Mutational analysis of an antibody Fv designed against UPF0235 protein A2X36_14410

Target, from unclassified Elusimicrobiota (possibly one domain of the protein): MTGVPPRIEAAVFLKLRVHPGSKKDSIAKTGPDRYEISVRAPAENGRANAACLDLLGRELGVPPRSIRLIKGGKSPSKIVEVLQR

Starting Fv: VH: EVQLQESGPSLVKPSQTLSLTCSVTGDTPTVDLWSWIRKFPGNKLEYMGYIENDDETFYHPSLKSRISITRDTSKNQYYLQLNSVTTEDTATYYCASTADNVWGAGTTVTVSS VL: DIVLTQSPATLSVTPGDSVSLSCRASQSVSDYLHWYQQKSHESPRLLIKYASILLSGIPSRFSGSGSGTDFTLSINSVETEDFGMYFCQQSKTDLPTFGGGTKLEIK

Structure prediction before any mutation:
Amino acid sequence: MTGVPPRIEAAVFLKLRVHPGSKKDSIAKTGPDRYEISVRAPAENGRANAACLDLLGRELGVPPRSIRLIKGGKSPSKIVEVLQR
Amino acid sequence: EVQLQESGPSLVKPSQTLSLTCSVTGDTPTVDLWSWIRKFPGNKLEYMGYIENDDETFYHPSLKSRISITRDTSKNQYYLQLNSVTTEDTATYYCASTADNVWGAGTTVTVSS
Amino acid sequence: DIVLTQSPATLSVTPGDSVSLSCRASQSVSDYLHWYQQKSHESPRLLIKYASILLSGIPSRFSGSGSGTDFTLSINSVETEDFGMYFCQQSKTDLPTFGGGTKLEIK
Repeated sequence: MTGVPPRIEAAVFLKLRVHPGSKKDSIAKTGPDRYEISVRAPAENGRANAACLDLLGRELGVPPRSIRLIKGGKSPSKIVEVLQR
Repeated sequence: EVQLQESGPSLVKPSQTLSLTCSVTGDTPTVDLWSWIRKFPGNKLEYMGYIENDDETFYHPSLKSRISITRDTSKNQYYLQLNSVTTEDTATYYCASTADNVWGAGTTVTVSS
Repeated sequence: DIVLTQSPATLSVTPGDSVSLSCRASQSVSDYLHWYQQKSHESPRLLIKYASILLSGIPSRFSGSGSGTDFTLSINSVETEDFGMYFCQQSKTDLPTFGGGTKLEIK
């Protein structure tokens, strides 16, 4: 009965603290579902959000399009959903 | 699992304040986004607003002058206050954690003299 | 705010028919568009998130498509339990908005 590995059926939600306009891009896991993210991109016009999702996608090993912003479009405190693949 | 239950008066007089309570039982939801949504006669839905875990609030522009959403974390409750109600505020009111897809059963409030 | 216009307002069908419900946004919501079902005396039930992702436990006869401003909910072979109200909801903006709804009723 060597089986298929278990699959996670539930959505994964992550809580982010984002620092736009930083001197360099960085990302650190600060808890089981928490990340602190600095991006060079400015806050306005969704540019920091896009840079944040790119950086998070690289950290998690998923494409950025698998990460959806749930809340915090204009806030440094953001909630994202990682879509199951 | 998270369960949500609305409570409050079923009848409110015009010009008074409508006050509703949402009680949270069971597990804590994974997303701290506590919403109030109402359904009018005629089956239209309105997203009234929400409160986040840091108490930041977001309100429908048509309600911003008379709505307040607050919470009491020690009681696992959050609240809707709607001032200066009219008969057009007659609706079924839902509390929800929409990101976690958890809804209360709804409570019907009639505004009438 | 973003206005969502649903059409038709009412769809009368016989069980077994296939139907499509339309939701049109006043400006692009990308794929931040979700579909709810609400039966009489029940709370809304999320069917589809992000235009096309079917929630666990929702029958496969439901599907969603579209992006930007034009979205469709499709029900392949309507069953008797499918009658009720259907709403689209956008979450592109910080405050979500709902469409006016489509009533699916038995002919």

Residues are numbered sequentially along each chain, not by an antibody scheme. H: and L: mark the heavy and light chains, and unprefixed residues belong to the target. All structures and binding effects were computed, not measured.

The starting site lay across the target's strands. H:Thr30 and H:Val31 rested on Phe13, while H:Asp32 and H:Glu52 formed salt bridges with Lys15 and Lys71. L:Asp31, L:Tyr32 and L:Tyr50 surrounded Arg68, and L:Lys49 paired with Glu81.

(1) The first candidate combined H:Thr98Ile in CDR-H3 with L:Thr93Asn in CDR-L3. Neither threonine had a steady target contact. The candidate was expected to surpass the starting design in binding, and it became the current lead. The new residues also lacked steady contacts, but H:Ala99 gained packing on Ile70, L:Tyr32 on Leu69 and L:Lys49 on Ile8. Any benefit was probably indirect and could not be assigned to either mutation.

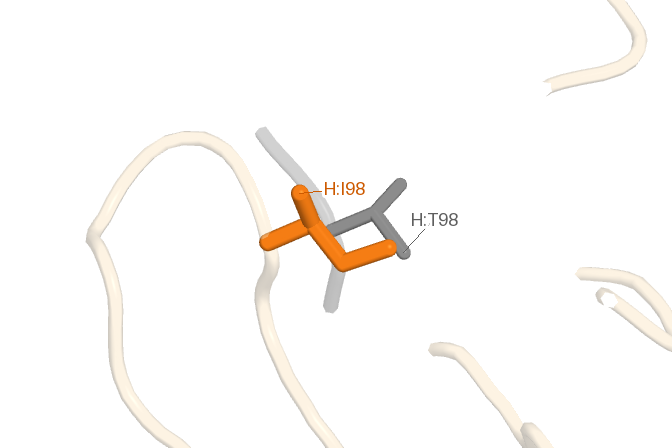
H:Thr98Ile, with no target residue near enough to draw; close-ups show old side chains in gray, new ones in orange and target residues in blue. Here and below, any dashes link polar atoms that lie close in one sampled model; the description keeps to bonds found in a majority of the models.

(2) H:Leu33Gln, H:Glu52Asn and L:Ser52Tyr were introduced together. H:Leu33 had lain against Lys71 and Ile79, H:Glu52 had paired with Lys71, and L:Ser52 had grazed Pro5 and Pro6. Against the current lead, the candidate likely lost on binding by a wide margin. No reliable complex was obtained. Removing both a charge partner and a hydrophobic neighbor of Lys71 may have contributed.

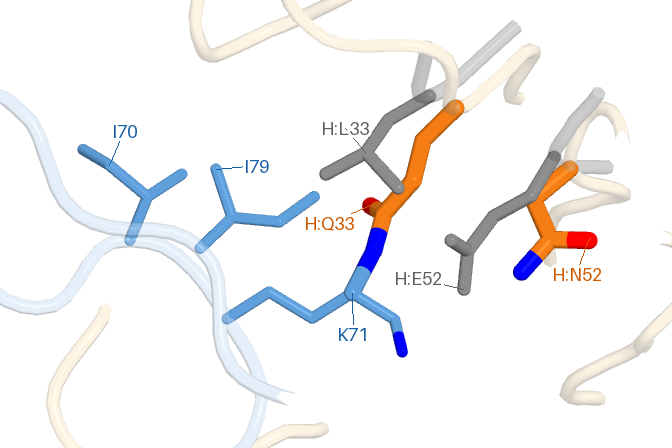
H:Leu33Gln and H:Glu52Asn with Ile70, Lys71 and Ile79.

(3) L:Ile53Leu altered a CDR-L2 residue that packed on Pro6, Arg7 and Ile8. The change left predicted binding essentially unaltered and was not kept. Leucine retained Pro6 and Ile8, and L:Leu55 gained Ile8, although the packing acquired in candidate 1 disappeared. An equally large hydrophobic side chain apparently served this loop edge about as well.

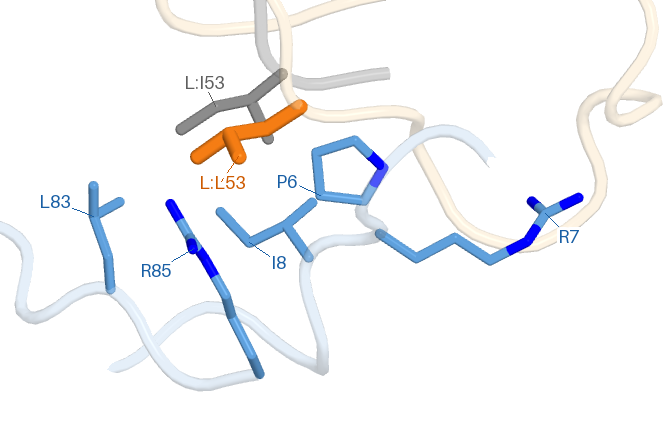
L:Ile53Leu with Pro6, Arg7, Ile8, Leu83 and Arg85.

(4) L:Lys49Arg replaced a framework lysine that touched Ile8 and formed a salt bridge with Glu81. It was a large predicted improvement for binding and gave the new lead. Arginine kept both interactions, so its own contacts did not explain the gain. Its longer, broader side chain may have shifted the seating of the Fv. H:Thr30 gained a hydrogen bond to Asp33 and H:Val31 packed on Lys15 and Ile79, while H:Asp32 lost Lys15, H:Leu33 its packing on Lys71 and H:Ala99 its packing on Ile70.

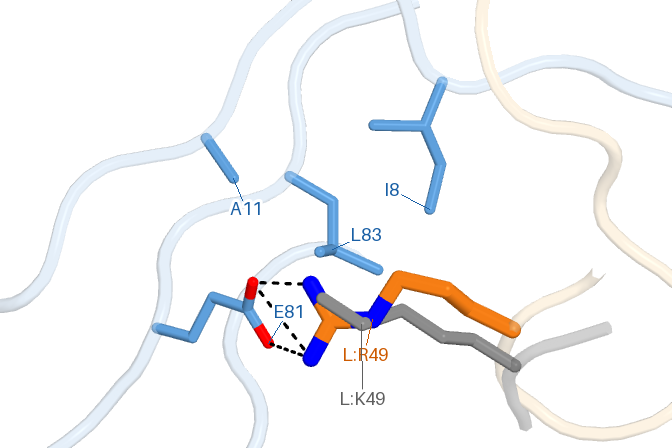
L:Lys49Arg with Ile8, Ala11, Glu81 and Leu83.

(5) H:Leu33Met was paired with L:Tyr32Met. The CDR-H1 leucine had only brushed Phe13, Ile70, Lys71 and Ile79, and the CDR-L1 tyrosine had lightly touched Arg68 and Leu69. The candidate was expected to fall far short of the current lead in binding. H:Met33 packed on Lys71 and Ile79, whereas L:Met32 merely grazed Leu69. Losing the aromatic ring near Arg68 may have mattered, but such light contacts explained little.

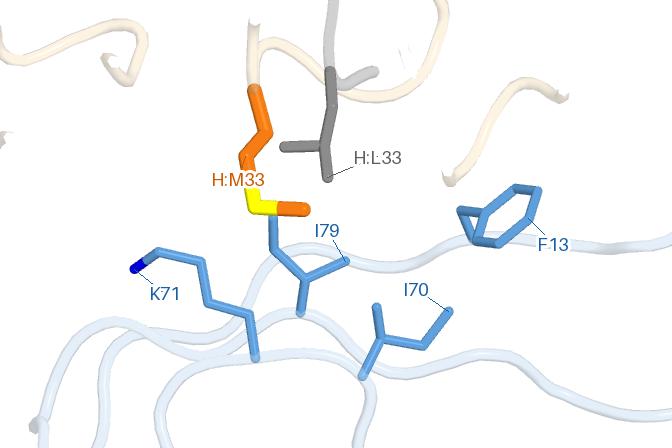
H:Leu33Met with Phe13, Ile70, Lys71 and Ile79.

(6) H:Tyr50Gly removed a CDR-H2 ring at the fringe of Lys71, and L:Arg49Glu reversed the charge of the residue contacting Ile8 and Glu81. The pair likely lost heavily on binding, and the complex could not be modelled with confidence. A carboxylate facing Glu81 would turn attraction into repulsion, although the glycine may also have loosened its loop.

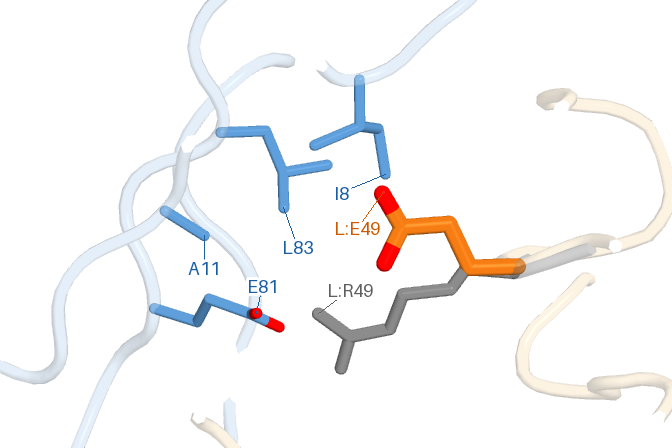
L:Arg49Glu, overlaid on the earlier design's pose, with Ile8, Ala11, Glu81 and Leu83.

(7) This candidate carried H:Tyr50His, H:Ala99Pro and L:Tyr50Asn. H:Tyr50 had skimmed Lys71 and H:Ala99 had rested on Phe13. L:Tyr50 had packed on Arg68 and Leu83 and hydrogen-bonded to Glu81. Swapped into the lead, the changes severely impaired predicted binding, leaving no dependable pose. Asparagine was probably too short to replace the tyrosine's contacts, and proline may have distorted CDR-H3.

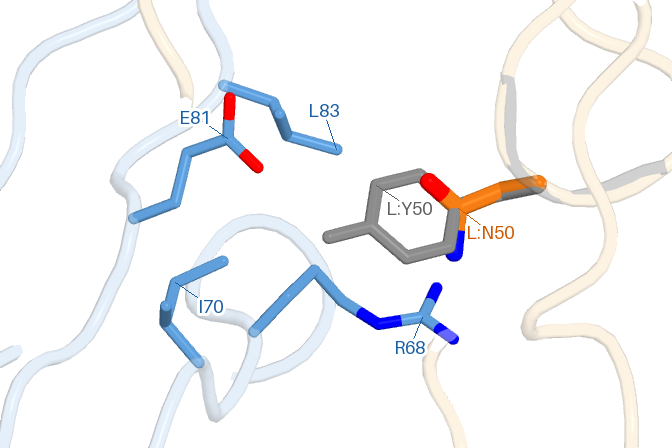
L:Tyr50Asn, overlaid on the earlier design's pose, with Arg68, Ile70, Glu81 and Leu83.

(8) H:Thr30Ala, H:Asp54His and H:Ala99Ser altered, respectively, a hydrogen bond donor to Asp33, a salt bridge partner of Lys15 and a residue packed on Phe13. Together they were a major predicted setback for binding. Alanine only touched Asp33, histidine lay against Arg34, and serine stayed on Phe13. Trading two polar interactions for simple packing was a plausible cause.

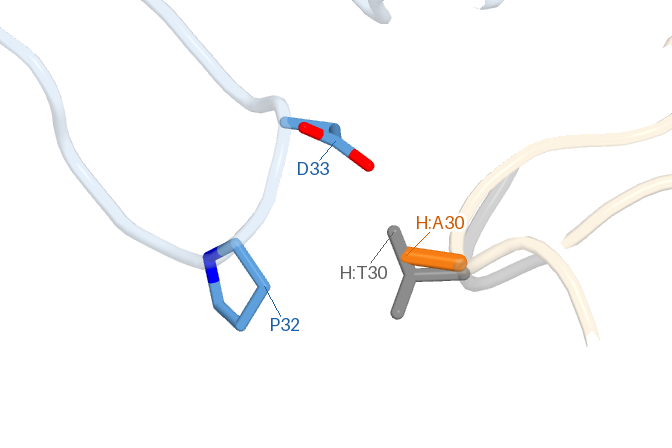
H:Thr30Ala with Pro32 and Asp33.

(9) H:Ile98Leu was combined with L:Ser56Thr. In the current lead, H:Ile98 packed on Phe13, while L:Ser56 hydrogen-bonded to Glu9 and, backbone to backbone, to Ile8. The candidate was expected to bind far less well than the lead. Leucine made no steady contact, and threonine barely reached Arg7 and Ile8. The H:Thr30–Asp33 and H:Glu52–Lys15 interactions also vanished, although H:Asp32 and H:Leu33 regained contacts. Altered branching at one or both positions may have disturbed a close fit.

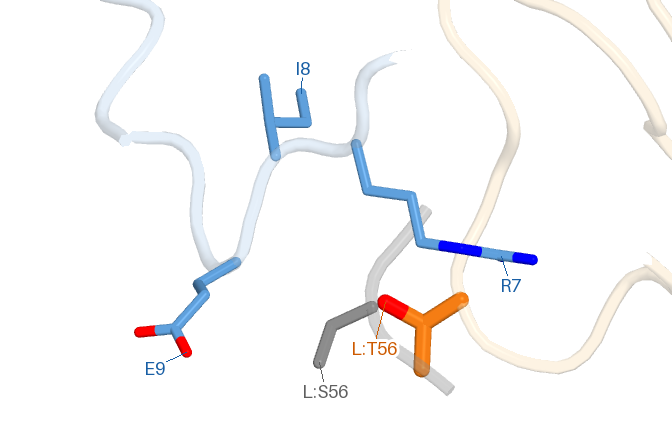
L:Ser56Thr with Arg7, Ile8 and Glu9.

(10) H:Ala99Tyr enlarged the residue on Phe13, and L:Arg49Asp replaced the partner of Ile8 and Glu81. Against the lead, this combination likely lost on binding by a large margin. No confident placement emerged. As in candidate 6, an acid beside Glu81 was a probable liability, and tyrosine may have crowded Phe13.

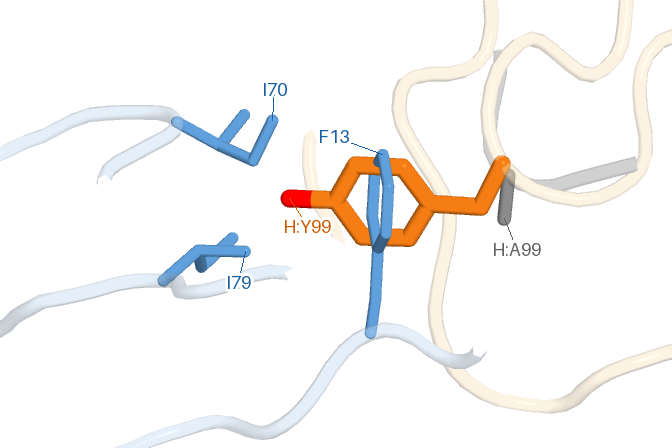
H:Ala99Tyr, overlaid on the earlier design's pose, with Phe13, Ile70 and Ile79.

(11) H:Asp54Tyr and H:Ala99Thr changed the CDR-H2 aspartate paired with Lys15 and the alanine on Phe13. They sharply reduced predicted binding. Tyrosine packed on and hydrogen-bonded to Arg34, and threonine still met Phe13, but H:Val31, H:Glu52 and H:Ile98 lost packing on Lys15, Ile79 and Phe13, respectively. Like candidate 8, this suggested a need for an acid at H:54, a small nonpolar residue at H:99, or both.

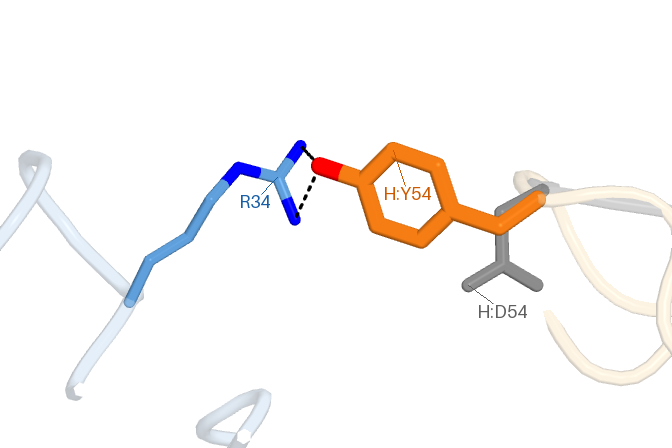
H:Asp54Tyr with Arg34, the earlier binder overlaid on the new pose.

(12) H:Val31Arg, L:Ile53Ser and L:Ser56Asp were tested together. The valine had covered Phe13, Lys15 and Ile79, the isoleucine had covered Pro6 to Ile8, and the serine had bonded to Ile8 and Glu9. The set was a large setback for modelled binding. Arginine paired with Asp33 but brought positive charge near Lys15 and Arg34. Both light-chain positions lost steady contact, and H:Glu52 and H:Glu56 lost their salt bridges to Lys71, which L:Asp94 now touched. Repulsion and the release of CDR-L2 probably outweighed the new contacts.

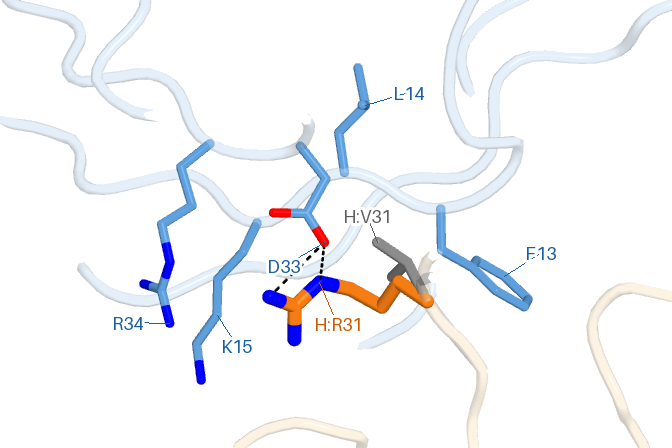
H:Val31Arg with Phe13, Leu14, Lys15, Asp33 and Arg34, the earlier binder overlaid on the new pose.

(13) L:Asp31Leu replaced the CDR-L1 aspartate that formed a salt bridge with Arg68. The candidate was expected to fall well short of the lead in binding, and no trustworthy complex was found. Because the mutation stood alone, it pointed to this charge pair as an anchor that a similarly shaped hydrophobic residue could not replace.

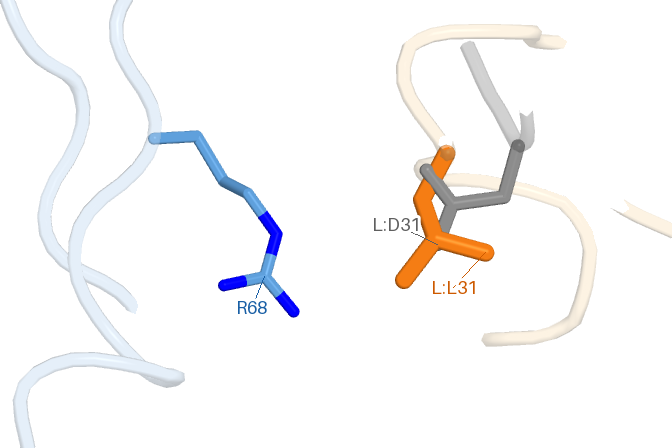
L:Asp31Leu with Arg68.

(14) H:Thr30Met, L:Tyr50Lys and L:Ile53Lys replaced the threonine bonded to Asp33, the tyrosine spanning Arg68, Glu81 and Leu83, and the isoleucine on Pro6 to Ile8. The trio likely lost badly on binding, with no well-defined pose. Methionine lacked the hydroxyl for Asp33, and the lysines may have been repelled by Arg68 and Arg7.

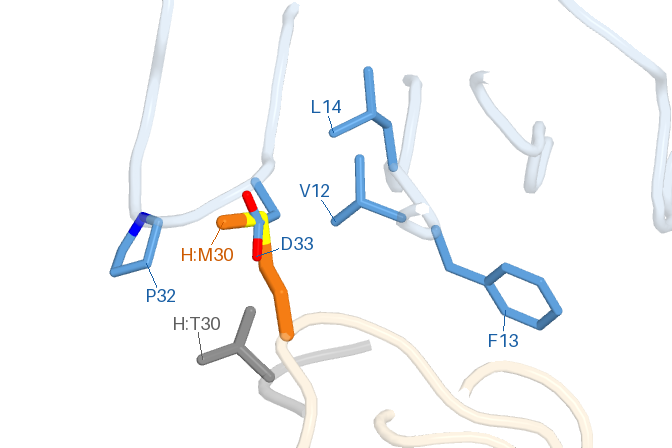
H:Thr30Met, overlaid on the earlier design's pose, with Val12, Phe13, Leu14, Pro32 and Asp33.

(15) L:Ile53Val, L:Leu54Met and L:Leu55Phe altered the CDR-L2 stretch lying along Pro5 to Ile8. Besides the packing of L:Ile53 and L:Leu54, this stretch had made backbone hydrogen bonds from L:Leu54 to Pro6 and Ile8 and from L:Leu55 to Arg7. The changes greatly weakened predicted binding. Valine only brushed Leu83 and Arg85, the other two residues lost steady contact, and heavy-chain contacts with Asp33 and Lys15 were lost too. The new side chains seemingly failed to support the backbone pairing.

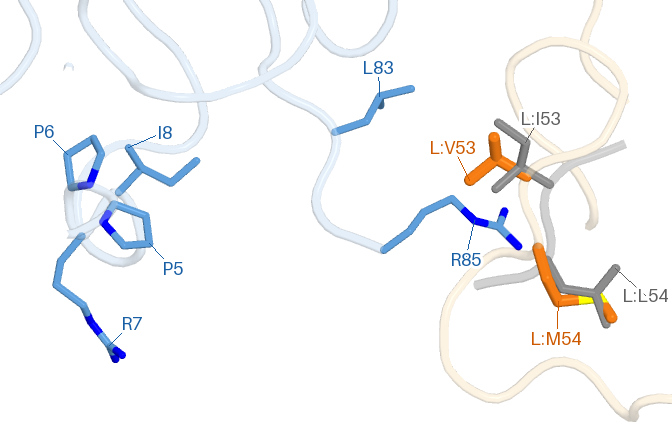
L:Ile53Val and L:Leu54Met with Pro5, Pro6, Arg7, Ile8, Leu83 and Arg85.

(16) H:Asp100Glu, L:Arg49Lys and L:Ile53Trp were combined. The CDR-H3 aspartate had no steady contact, the arginine engaged Ile8 and Glu81, and the isoleucine rested on Pro6 to Ile8. The combination was a predicted improvement for binding and became the lead. Glutamate likewise made no steady contact, and lysine preserved the arginine's interactions. Tryptophan reached from Pro6 and Ile8 across to Leu83 and Arg85. Its broad ring was the most plausible source of the gain, especially as lysine had earlier trailed arginine, but it was not tested alone.

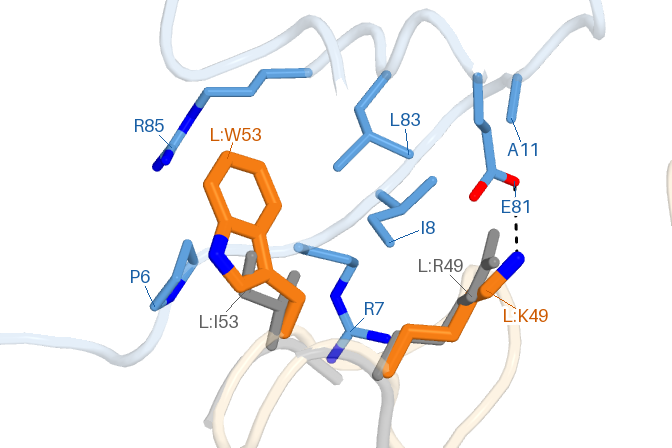
L:Ile53Trp and L:Arg49Lys with Pro6, Arg7, Ile8, Ala11, Glu81, Leu83 and Arg85.

(17) L:Tyr50Asp replaced the tyrosine that packed on Arg68 and Leu83 and hydrogen-bonded to Glu81. The candidate was expected to fall short of the current lead in binding. Aspartate formed a salt bridge with Arg68 but sat close to the like-charged Glu81, and L:Tyr32 lost its hydrogen bond to the Leu69 backbone. Neither this bridge nor a new one between H:Glu56 and Lys15 appeared to offset the repulsion and the missing ring.

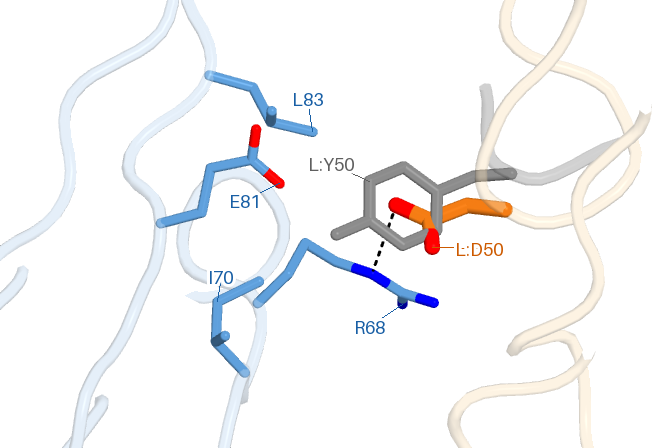
L:Tyr50Asp with Arg68, Ile70, Glu81 and Leu83.

Candidate 16 was the best design overall, with a confidently modelled interface and far better predicted binding than the start. It carried H:Thr98Ile, H:Asp100Glu, L:Ile53Trp and L:Thr93Asn, with L:49 restored to lysine.

Final Fv: VH: EVQLQESGPSLVKPSQTLSLTCSVTGDTPTVDLWSWIRKFPGNKLEYMGYIENDDETFYHPSLKSRISITRDTSKNQYYLQLNSVTTEDTATYYCASIAENVWGAGTTVTVSS VL: DIVLTQSPATLSVTPGDSVSLSCRASQSVSDYLHWYQQKSHESPRLLIKYASWLLSGIPSRFSGSGSGTDFTLSINSVETEDFGMYFCQQSKNDLPTFGGGTKLEIK

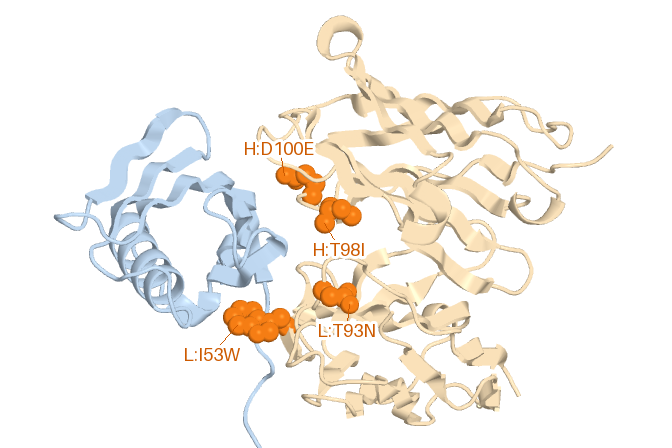
The final complex, with the target in pale blue, the binder in pale orange and side chains differing from the start as orange spheres.

On the light chain, the predictions favored an acid at L:31 for Arg68, a tyrosine at L:50 spanning Arg68, Glu81 and Leu83, and a positive charge at L:49 for Glu81. The single mutations best supported the first two. The predictions also favored a sizeable hydrophobic residue at L:53, with tryptophan reaching furthest, and retention of L:Tyr32 beside Arg68. L:Leu54, L:Leu55 and L:Ser56 were best left in place, pairing with the target's Pro6 to Glu9 segment.

On the heavy chain, where most evidence came from combined mutations, the favored pattern was H:Val31, H:Ile98 and a small H:Ala99 on Phe13, with the H:Thr30 hydroxyl facing Asp33. Acids at H:52, H:54 and H:56 matched the basic patch of Lys15, Arg34 and Lys71. The predictions argued against acids near Glu81, added positive charge near Lys15 or Arg34, uncapping Arg68 by removing its acidic partner, and disturbing the backbone pairing of CDR-L2.